Our target is glutaredoxin-C5 from rice, Oryza sativa subsp. japonica, a member of a family of small thiol redox proteins. The site is a mostly helical surface, with a hydrophobic patch bordered by charged side chains and a short loop of serine and cysteine.

Here is the target: MQYGAAAAEQAWYMPAAAMVVAAAAETAAERVERLASESAVVVFSVSSCCMCHAVKRLFCGMGVHPAVHELDLDPRGRDLERALARLVGAGGAAAAAVPVVFIGGKLVGAMDRVMAAHINGSLVPLLKEAGALWL

And here is the starting design, a 71-residue minibinder: NLPGESPRARRRRAVMIMLEGMAEHIREHEAKLARMRASGEYSDAEVRRQERIIARERQDYPDFIEKYLNQ

This is the structural model for those sequences.
């Protein structure tokens, strides 16, 4: 039976093009995770947000230069904002979640968590562990 | 972190750095708005969106002071 046997064998030997298409379907959450892992310090930002600028200035004053991802300039920015809001527990207000900071691929959080970590002195050890700060 | 700096002093210094950054950013956005108006290349909706952004940021500044300095 040509049809039945060929279909089973083709399904078993899934063509490379079909596998490539399936692998190319990156979710917003997977994209956040990937971007966060690609640099020692990553800040997800909106270019119109002064809080985001403030966090960048805080890092700059420490001698740290984060990889910045401006969500308002990314075609998938709204999806990324929603994914980030879920990670930090912001509820439905996605724009209120930025800035979101990752250090060494680990979520630090939004503004309040970053400020708390800096004040209690835990931010510098995280930066050193990630290789972003040379003391 | 400065050597021997108390948590209170660390908080104050970080807040001042961040406030300077917020003020700088607001000034940059106000300058952008002025350029948008002068160019005539932007719709009324785009201009009003920029105005709303600046209004939000100008409210964030005293809110930040209240949250982090007046505690």
């Amino acid at each position: 039976m040509q049809y039945g046997a060929a279909a089973a064998e083709q399904a078993w030997y899934m063509p490379a093009a079909a596998m490539v298409v399936a692998a190319a379907a990156e979710t917003a959450a997977e994209r956040v995770e990937r971007l966060a892992s690609e640099s020692a310090v990553v800040v997800f930002s909106v270019s119109s947000c002064c809080m985001c600028h403030a966090v960048k200035r805080l890092f700059c004053g420490m001698g740290v230069h984060p990889a910045v991802h401006e969500l308002d300039l990314d075609p998938r920015g709204r999806d990324l904002e929603r994914a980030l809001a879920r990670l930090v527990g912001a509820g439905g207000a996605a724009a209120a979640a930025v800035p979101v900071v990752f250090i060494g691929g680990k979520l630090v959080g939004a503004m309040d968590r970053v400020m708390a970590a800096h004040i209690n002195g835990s931010l510098v050890p995280l930066l050193k562990e990630a290789g972003a700060l040379w003391l | 972190n400065l050597p021997g700096e108390s948590p209170r002093a660390r908080r104050r210094r970080a807040v001042m750095i961040m406030l300077e950054g917020m003020a700088e950013h607001i000034r940059e956005h106000e300058a952008k708005l002025a350029r948008m108006r002068a160019s005539g290349e932007y719709s009324d909706a785009e201009v009003r969106r920029q105005e709303r952004i600046i209004a939000r940021e100008r409210q964030d500044y005293p809110d930040f002071i209240e949250k982090y300095l007046n505690q």

Every structure and binding outcome here is computed, and nothing has been measured.

The binder presents two helices. On the first, M18 and M22 cover the hydrophobic patch, H25 sits beside the target's loop, E24 pairs with target R57, and R10 reaches target H118 and I119. The second passes target S48 and C50, then brings F64, K67 and Y68 to the region around target D112. Each trial modifies the best design so far, which we call the current lead.

Trial 1 is F64I/K67Y, and predicted affinity falls sharply. In the lead, F64 rests on target M51 and M111, while K67 forms a salt bridge with target D112. Isoleucine offers less surface and tyrosine has no positive charge, so either could be costly, but the variant has no reliable pose to inspect.

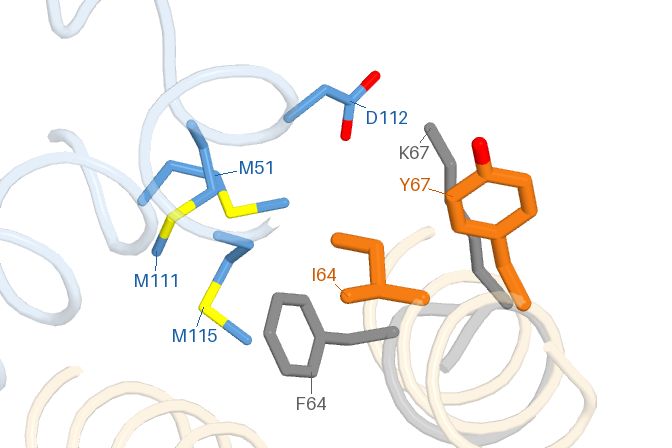
F64I/K67Y, with old side chains in gray, new ones in orange, and target M51, M111, D112 and M115 in blue. Throughout, dashed lines are the polar contacts of just the one model drawn; some don't hold up in repeat predictions, and the text doesn't count them.

In trial 2, R10M/Y68I is predicted to weaken binding greatly. The binder's R10 hydrogen bonds to the backbone of target I119, and its Y68 to target D112. Neither replacement side chain can donate such a bond, which may matter, though the new contacts are uncertain.

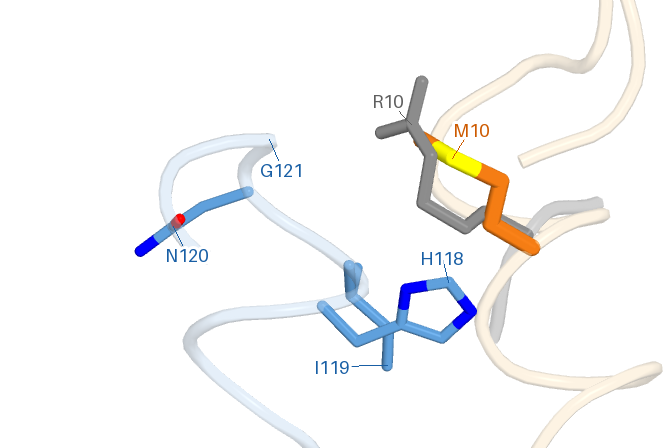
R10M beside target H118, I119, N120 and G121.

Trial 3, I17L/I53N, leaves predicted affinity about the same. On the first helix, leucine only grazes target R57, where isoleucine packed, while binder E20 gains a salt bridge to that arginine, perhaps compensating. On the second, asparagine keeps the contact with target S48. The lead stays.

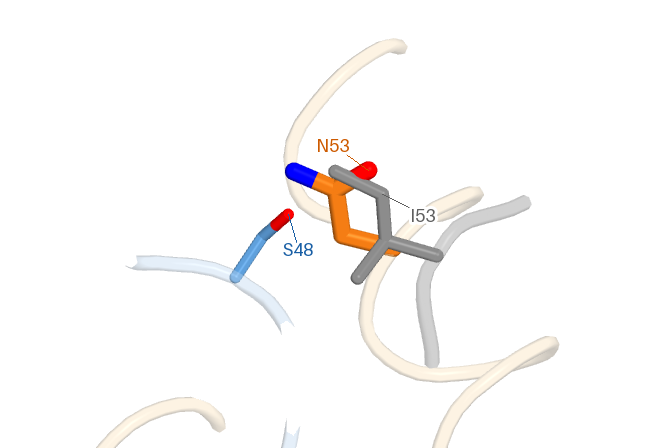
I53N next to target S48.

With E57L/F64D in trial 4, the modelled interaction gets weaker. Binder E57 lies against target C50 in the lead, and F64 against target M51 and M111. The variant cannot be placed with confidence, but a charged aspartate would plausibly be a poor partner for those methionines.

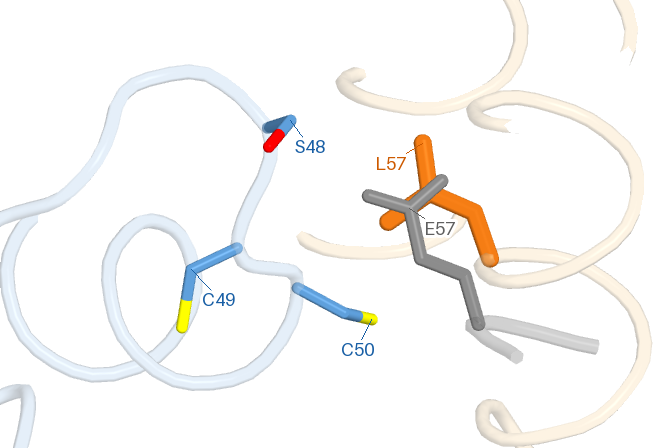
E57L near target S48, C49 and C50.

Trial 5 brings E20P/Y68T, and the predicted effect is strongly negative. Binder E20 hardly reaches target R57, but proline could distort the first helix. Threonine is probably too short to reproduce tyrosine's contacts with target D112 and M115. Without a dependable pose, both remain conjectures.

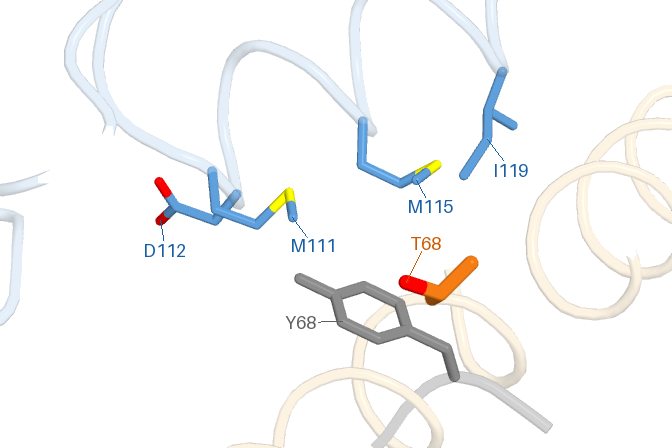
Y68T with target M111, D112, M115 and I119.

R10K/H25N, trial 6, underperforms in silico. The lead's H25 hydrogen bonds to the backbone of target S47 and leans on target C50 and H53. Asparagine gives up the ring, and lysine may not copy arginine's hold on target I119, although the resulting arrangement is unresolved.

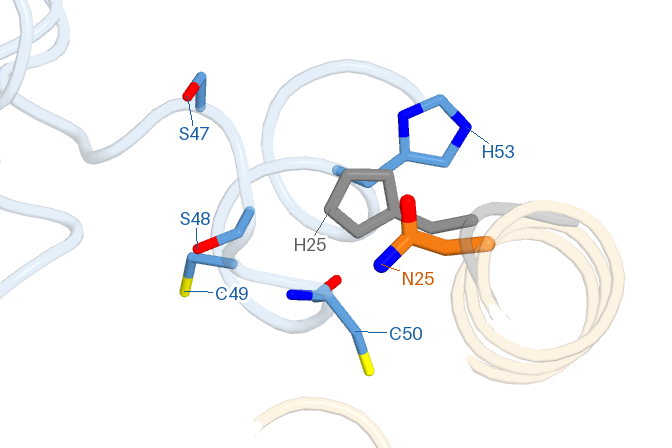
H25N beside target S47, S48, C49, C50 and H53.

For trial 7 we have F64L/Y68R, and predicted affinity falls. Both aromatic rings leave the end of the second helix, where they covered target M51, M111 and M115. Lost packing is a reasonable guess, with no trustworthy pose to confirm it.

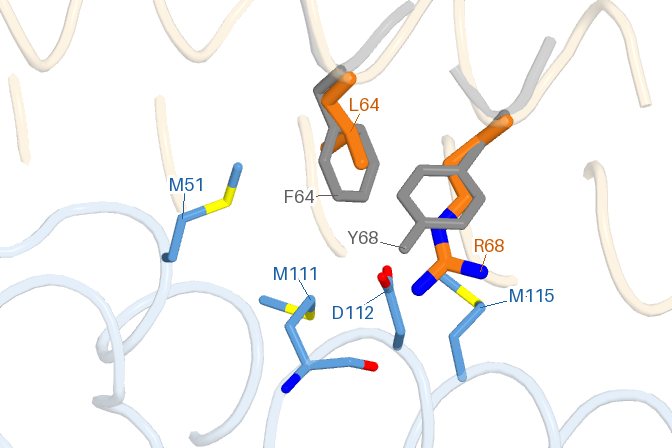
F64L/Y68R laid onto the earlier design's pose, with target M51, M111, D112 and M115.

Trial 8, K67H/Y68R, makes the modelled interaction much weaker. Both original residues engage target D112, by a salt bridge and a hydrogen bond respectively. Histidine is shorter than lysine and mostly neutral, and moving the positive charge one position along apparently does not compensate. The variant's placement is uncertain.

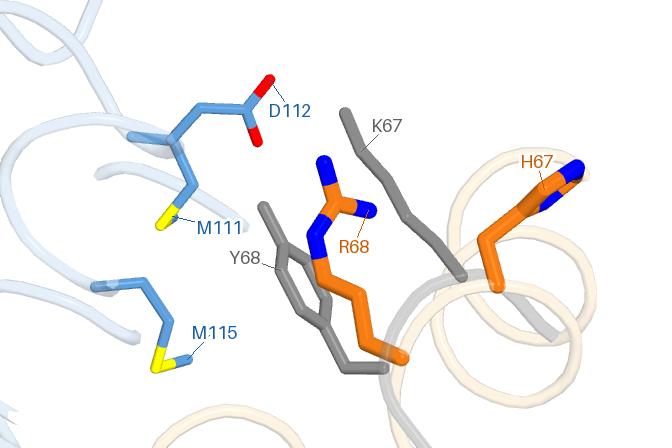
K67H/Y68R overlaid on the earlier design's pose, near target M111, D112 and M115.

In trial 9, R10F/Y68M produces a large fall in predicted affinity. Hydrophobic side chains replace the hydrogen bond donors facing target I119 and D112, and no convincing pose emerges. This resembles trial 2, and again we cannot divide the cost between the substitutions.

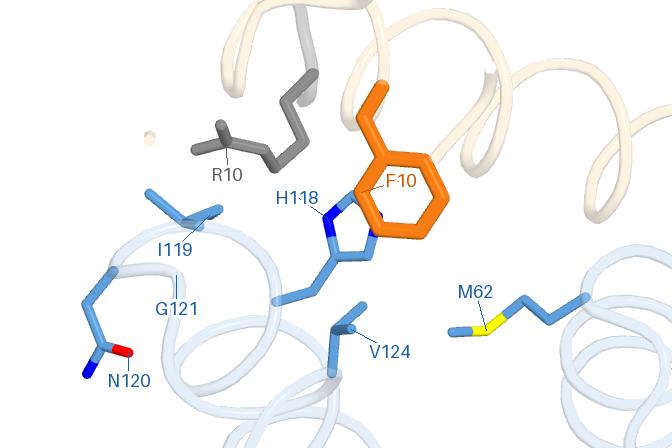
R10F among target M62, H118, I119 and V124.

Trial 10 is H25F/I54V, and predicted affinity rises sharply. Binder position 25 loses its hydrogen bond to target S47, but phenylalanine packs along target S47, S48 and C49 as well as C50 and H53. Binder position 54 has no lasting target contact before or after. Broader packing by a nonpolar ring is the likelier explanation, though it is not tested alone. Both substitutions enter the current lead.

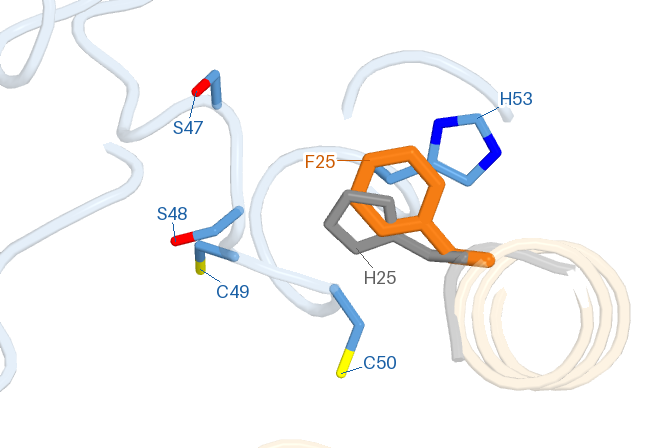
H25F with target S47, S48, C49, C50 and H53.

With N1V/V15M in trial 11, the predicted effect is neutral. The binder's first residue lets go of target G121 and V124. Meanwhile M15, on the first helix, lies against target M115, H118 and I119, where valine only brushed M115, and binder R11 takes over contacts from R10. Gains and losses may cancel, and neither substitution is kept.

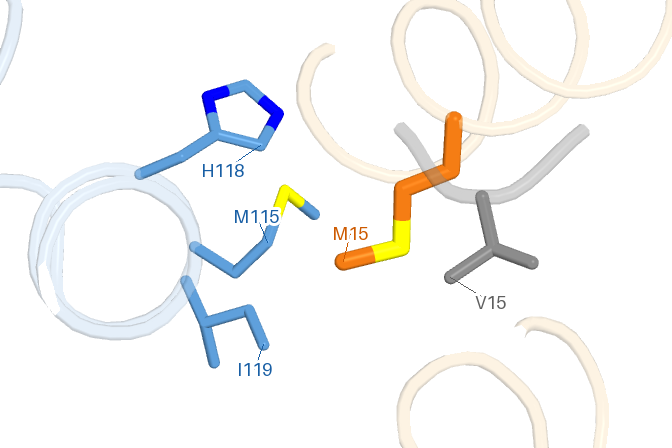
V15M facing target M115, H118 and I119.

Trial 12, R10Q/K67Y, is predicted to weaken binding. Glutamine loses arginine's contacts with target I119 and only skims H118. Tyrosine gives up the salt bridge to target D112 without finding another steady partner, and binder F64 slips off target M111. Losing the charge pair could contribute here, as in trials 1 and 8.

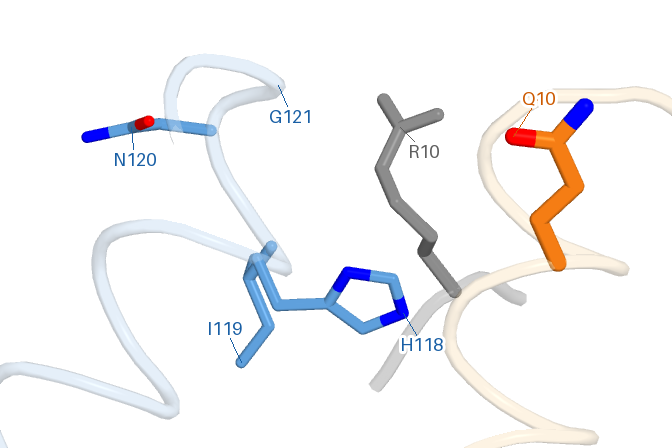
R10Q near target H118, I119, N120 and G121.

E20D/E57S, trial 13, outperforms the current lead in silico by a wide margin. Binder D20 makes a hydrogen bond involving backbone with target R57, which glutamate scarcely reached, and binder S57 keeps the contact with target C50. Elsewhere, binder F64 shifts from target M51 to M115, while binder R10 and H29 lose their packing on target H118 and S48 respectively. Shorter side chains may let the helices settle differently, but the contacts do not fully explain so large a gain. Both substitutions are carried forward.

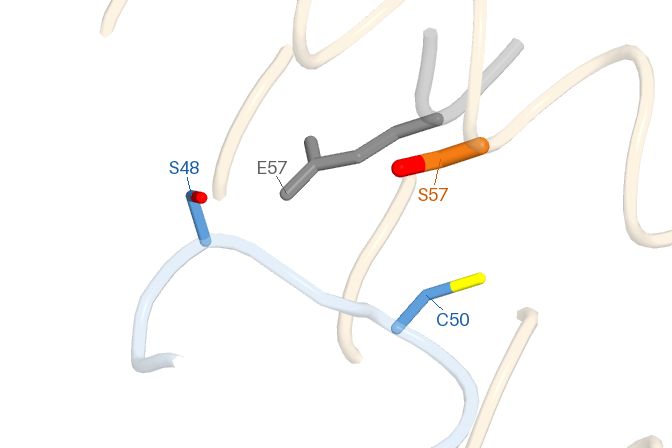
E57S beside target S48 and C50.

In trial 14, R10A/A14K makes the modelled interaction stronger. Binder position 10 releases target I119. One helical turn along, where alanine touched only target H118, lysine packs against H118 and I119 and hydrogen bonds to the backbone of both. A long side chain with an amine tip seems well suited to backbone carbonyls at the end of a target helix. Binder V15 also gains target I119, F64 regains target M51, and M18 trades target M111 for H118. This becomes the current lead.

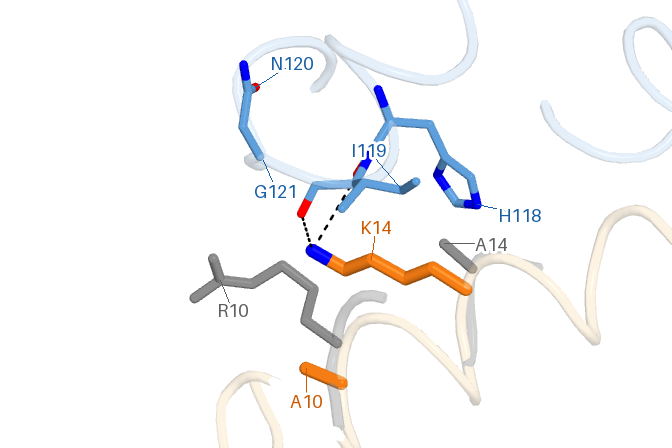
R10A/A14K with target H118, I119, N120 and G121.

Trial 15 brings G4S/D60N, with essentially no change in predicted affinity. Position 4, in a binder loop, has no steady target contact either way. N60 rests on target C50 as aspartate did, suggesting that this contact needs no charge. We keep the current lead.

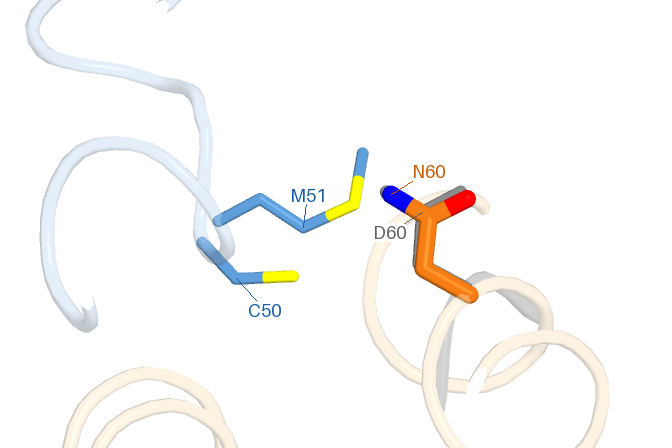
D60N next to target C50 and M51.

For M18R/F25W in trial 16, the predicted effect is strongly negative. Arginine hydrogen bonds to target H118 and still meets L58 and M115, but loses methionine's packing on target A54 and V55. Tryptophan touches the same residues as phenylalanine, while binder K14 and E24 each lose some contact. A charge in the hydrophobic patch is the main suspect, though the bulkier ring may contribute.

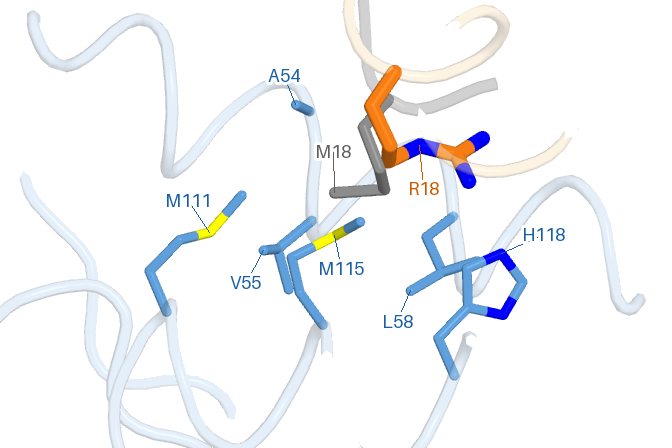
M18R among target A54, V55, L58, M111, M115 and H118.

Trial 17, G21L/E28N, performs about level with the current lead in silico. On the first helix, leucine packs against target A54, R57 and L58, where glycine offered almost nothing, and position 28 loses a faint contact with target H53. The contacts do not explain why the added packing brings no clear gain. Neither substitution is retained.

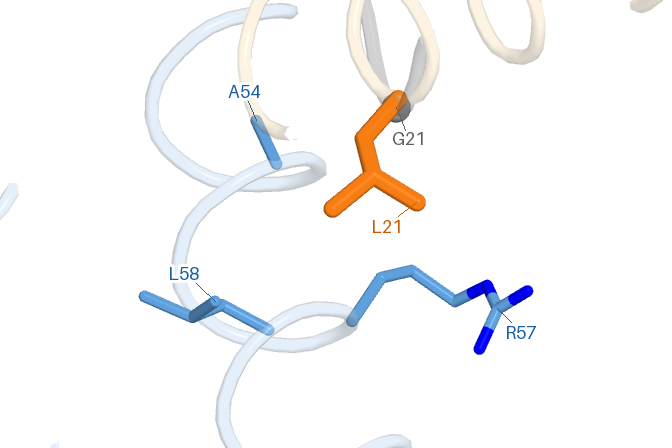
G21L facing target A54, R57 and L58.

With R49N/Y68Q in trial 18, predicted affinity holds roughly steady. Binder position 49 loses a marginal contact with target S48. Glutamine drops tyrosine's hydrogen bond to target D112 and only grazes M115 and I119. Binder V15 and F64 lose some packing too, while binder E24 and K67 add packing on target R57 and D112, possibly offsetting this. So Y68 appears replaceable in this setting, and the lead is unchanged.

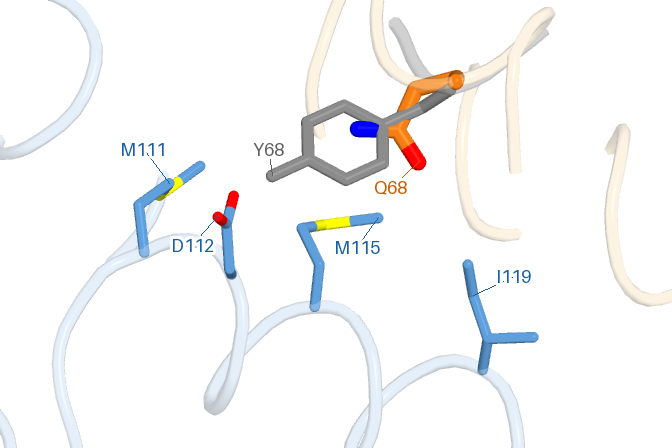
Y68Q near target M111, D112, M115 and I119.

The best design overall comes from trial 14. It carries R10A/A14K/E20D/H25F/I54V/E57S, has a confidently modelled interface, and is predicted to bind far more strongly than the start.

Its sequence is: NLPGESPRAARRRKVMIMLDGMAEFIREHEAKLARMRASGEYSDAEVRRQERIVARSRQDYPDFIEKYLNQ

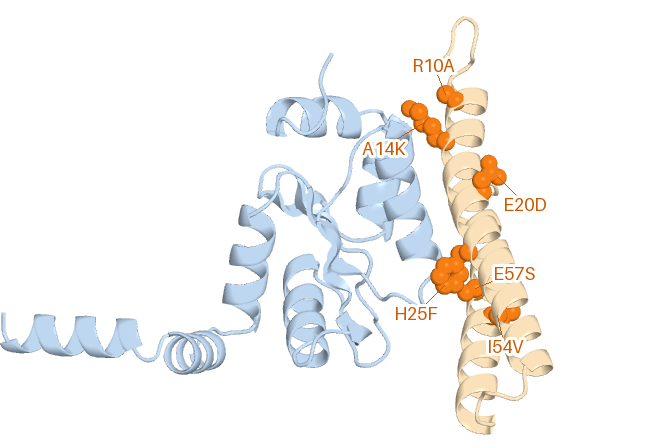
The whole final complex, with the target in pale blue, the binder in pale orange, and side chains that differ from the start as orange spheres.

So what does this target want from a binder? Since the substitutions come in pairs, each assignment is an inference. On the first helix, the predictions favor hydrophobic M18 and M22 over the central patch, phenylalanine at 25 against target S48 through C50 and H53, and an acidic E24 opposite target R57. They also favor a long hydrogen bond donor reaching target H118 and I119, and with K14 in that role, binder R10 can go.

On the second helix, they favor aromatic F64 against the target's methionines and positive K67 beside target D112. Binder Y68 supports that region, although glutamine is tolerated in the best design's setting. The shorter binder residues D20 and S57 are favored as a pair. The changes to avoid, by these predictions, are charge at binder positions 18 or 64, proline within the first helix, and loss of the ring at 64 or the lysine at 67.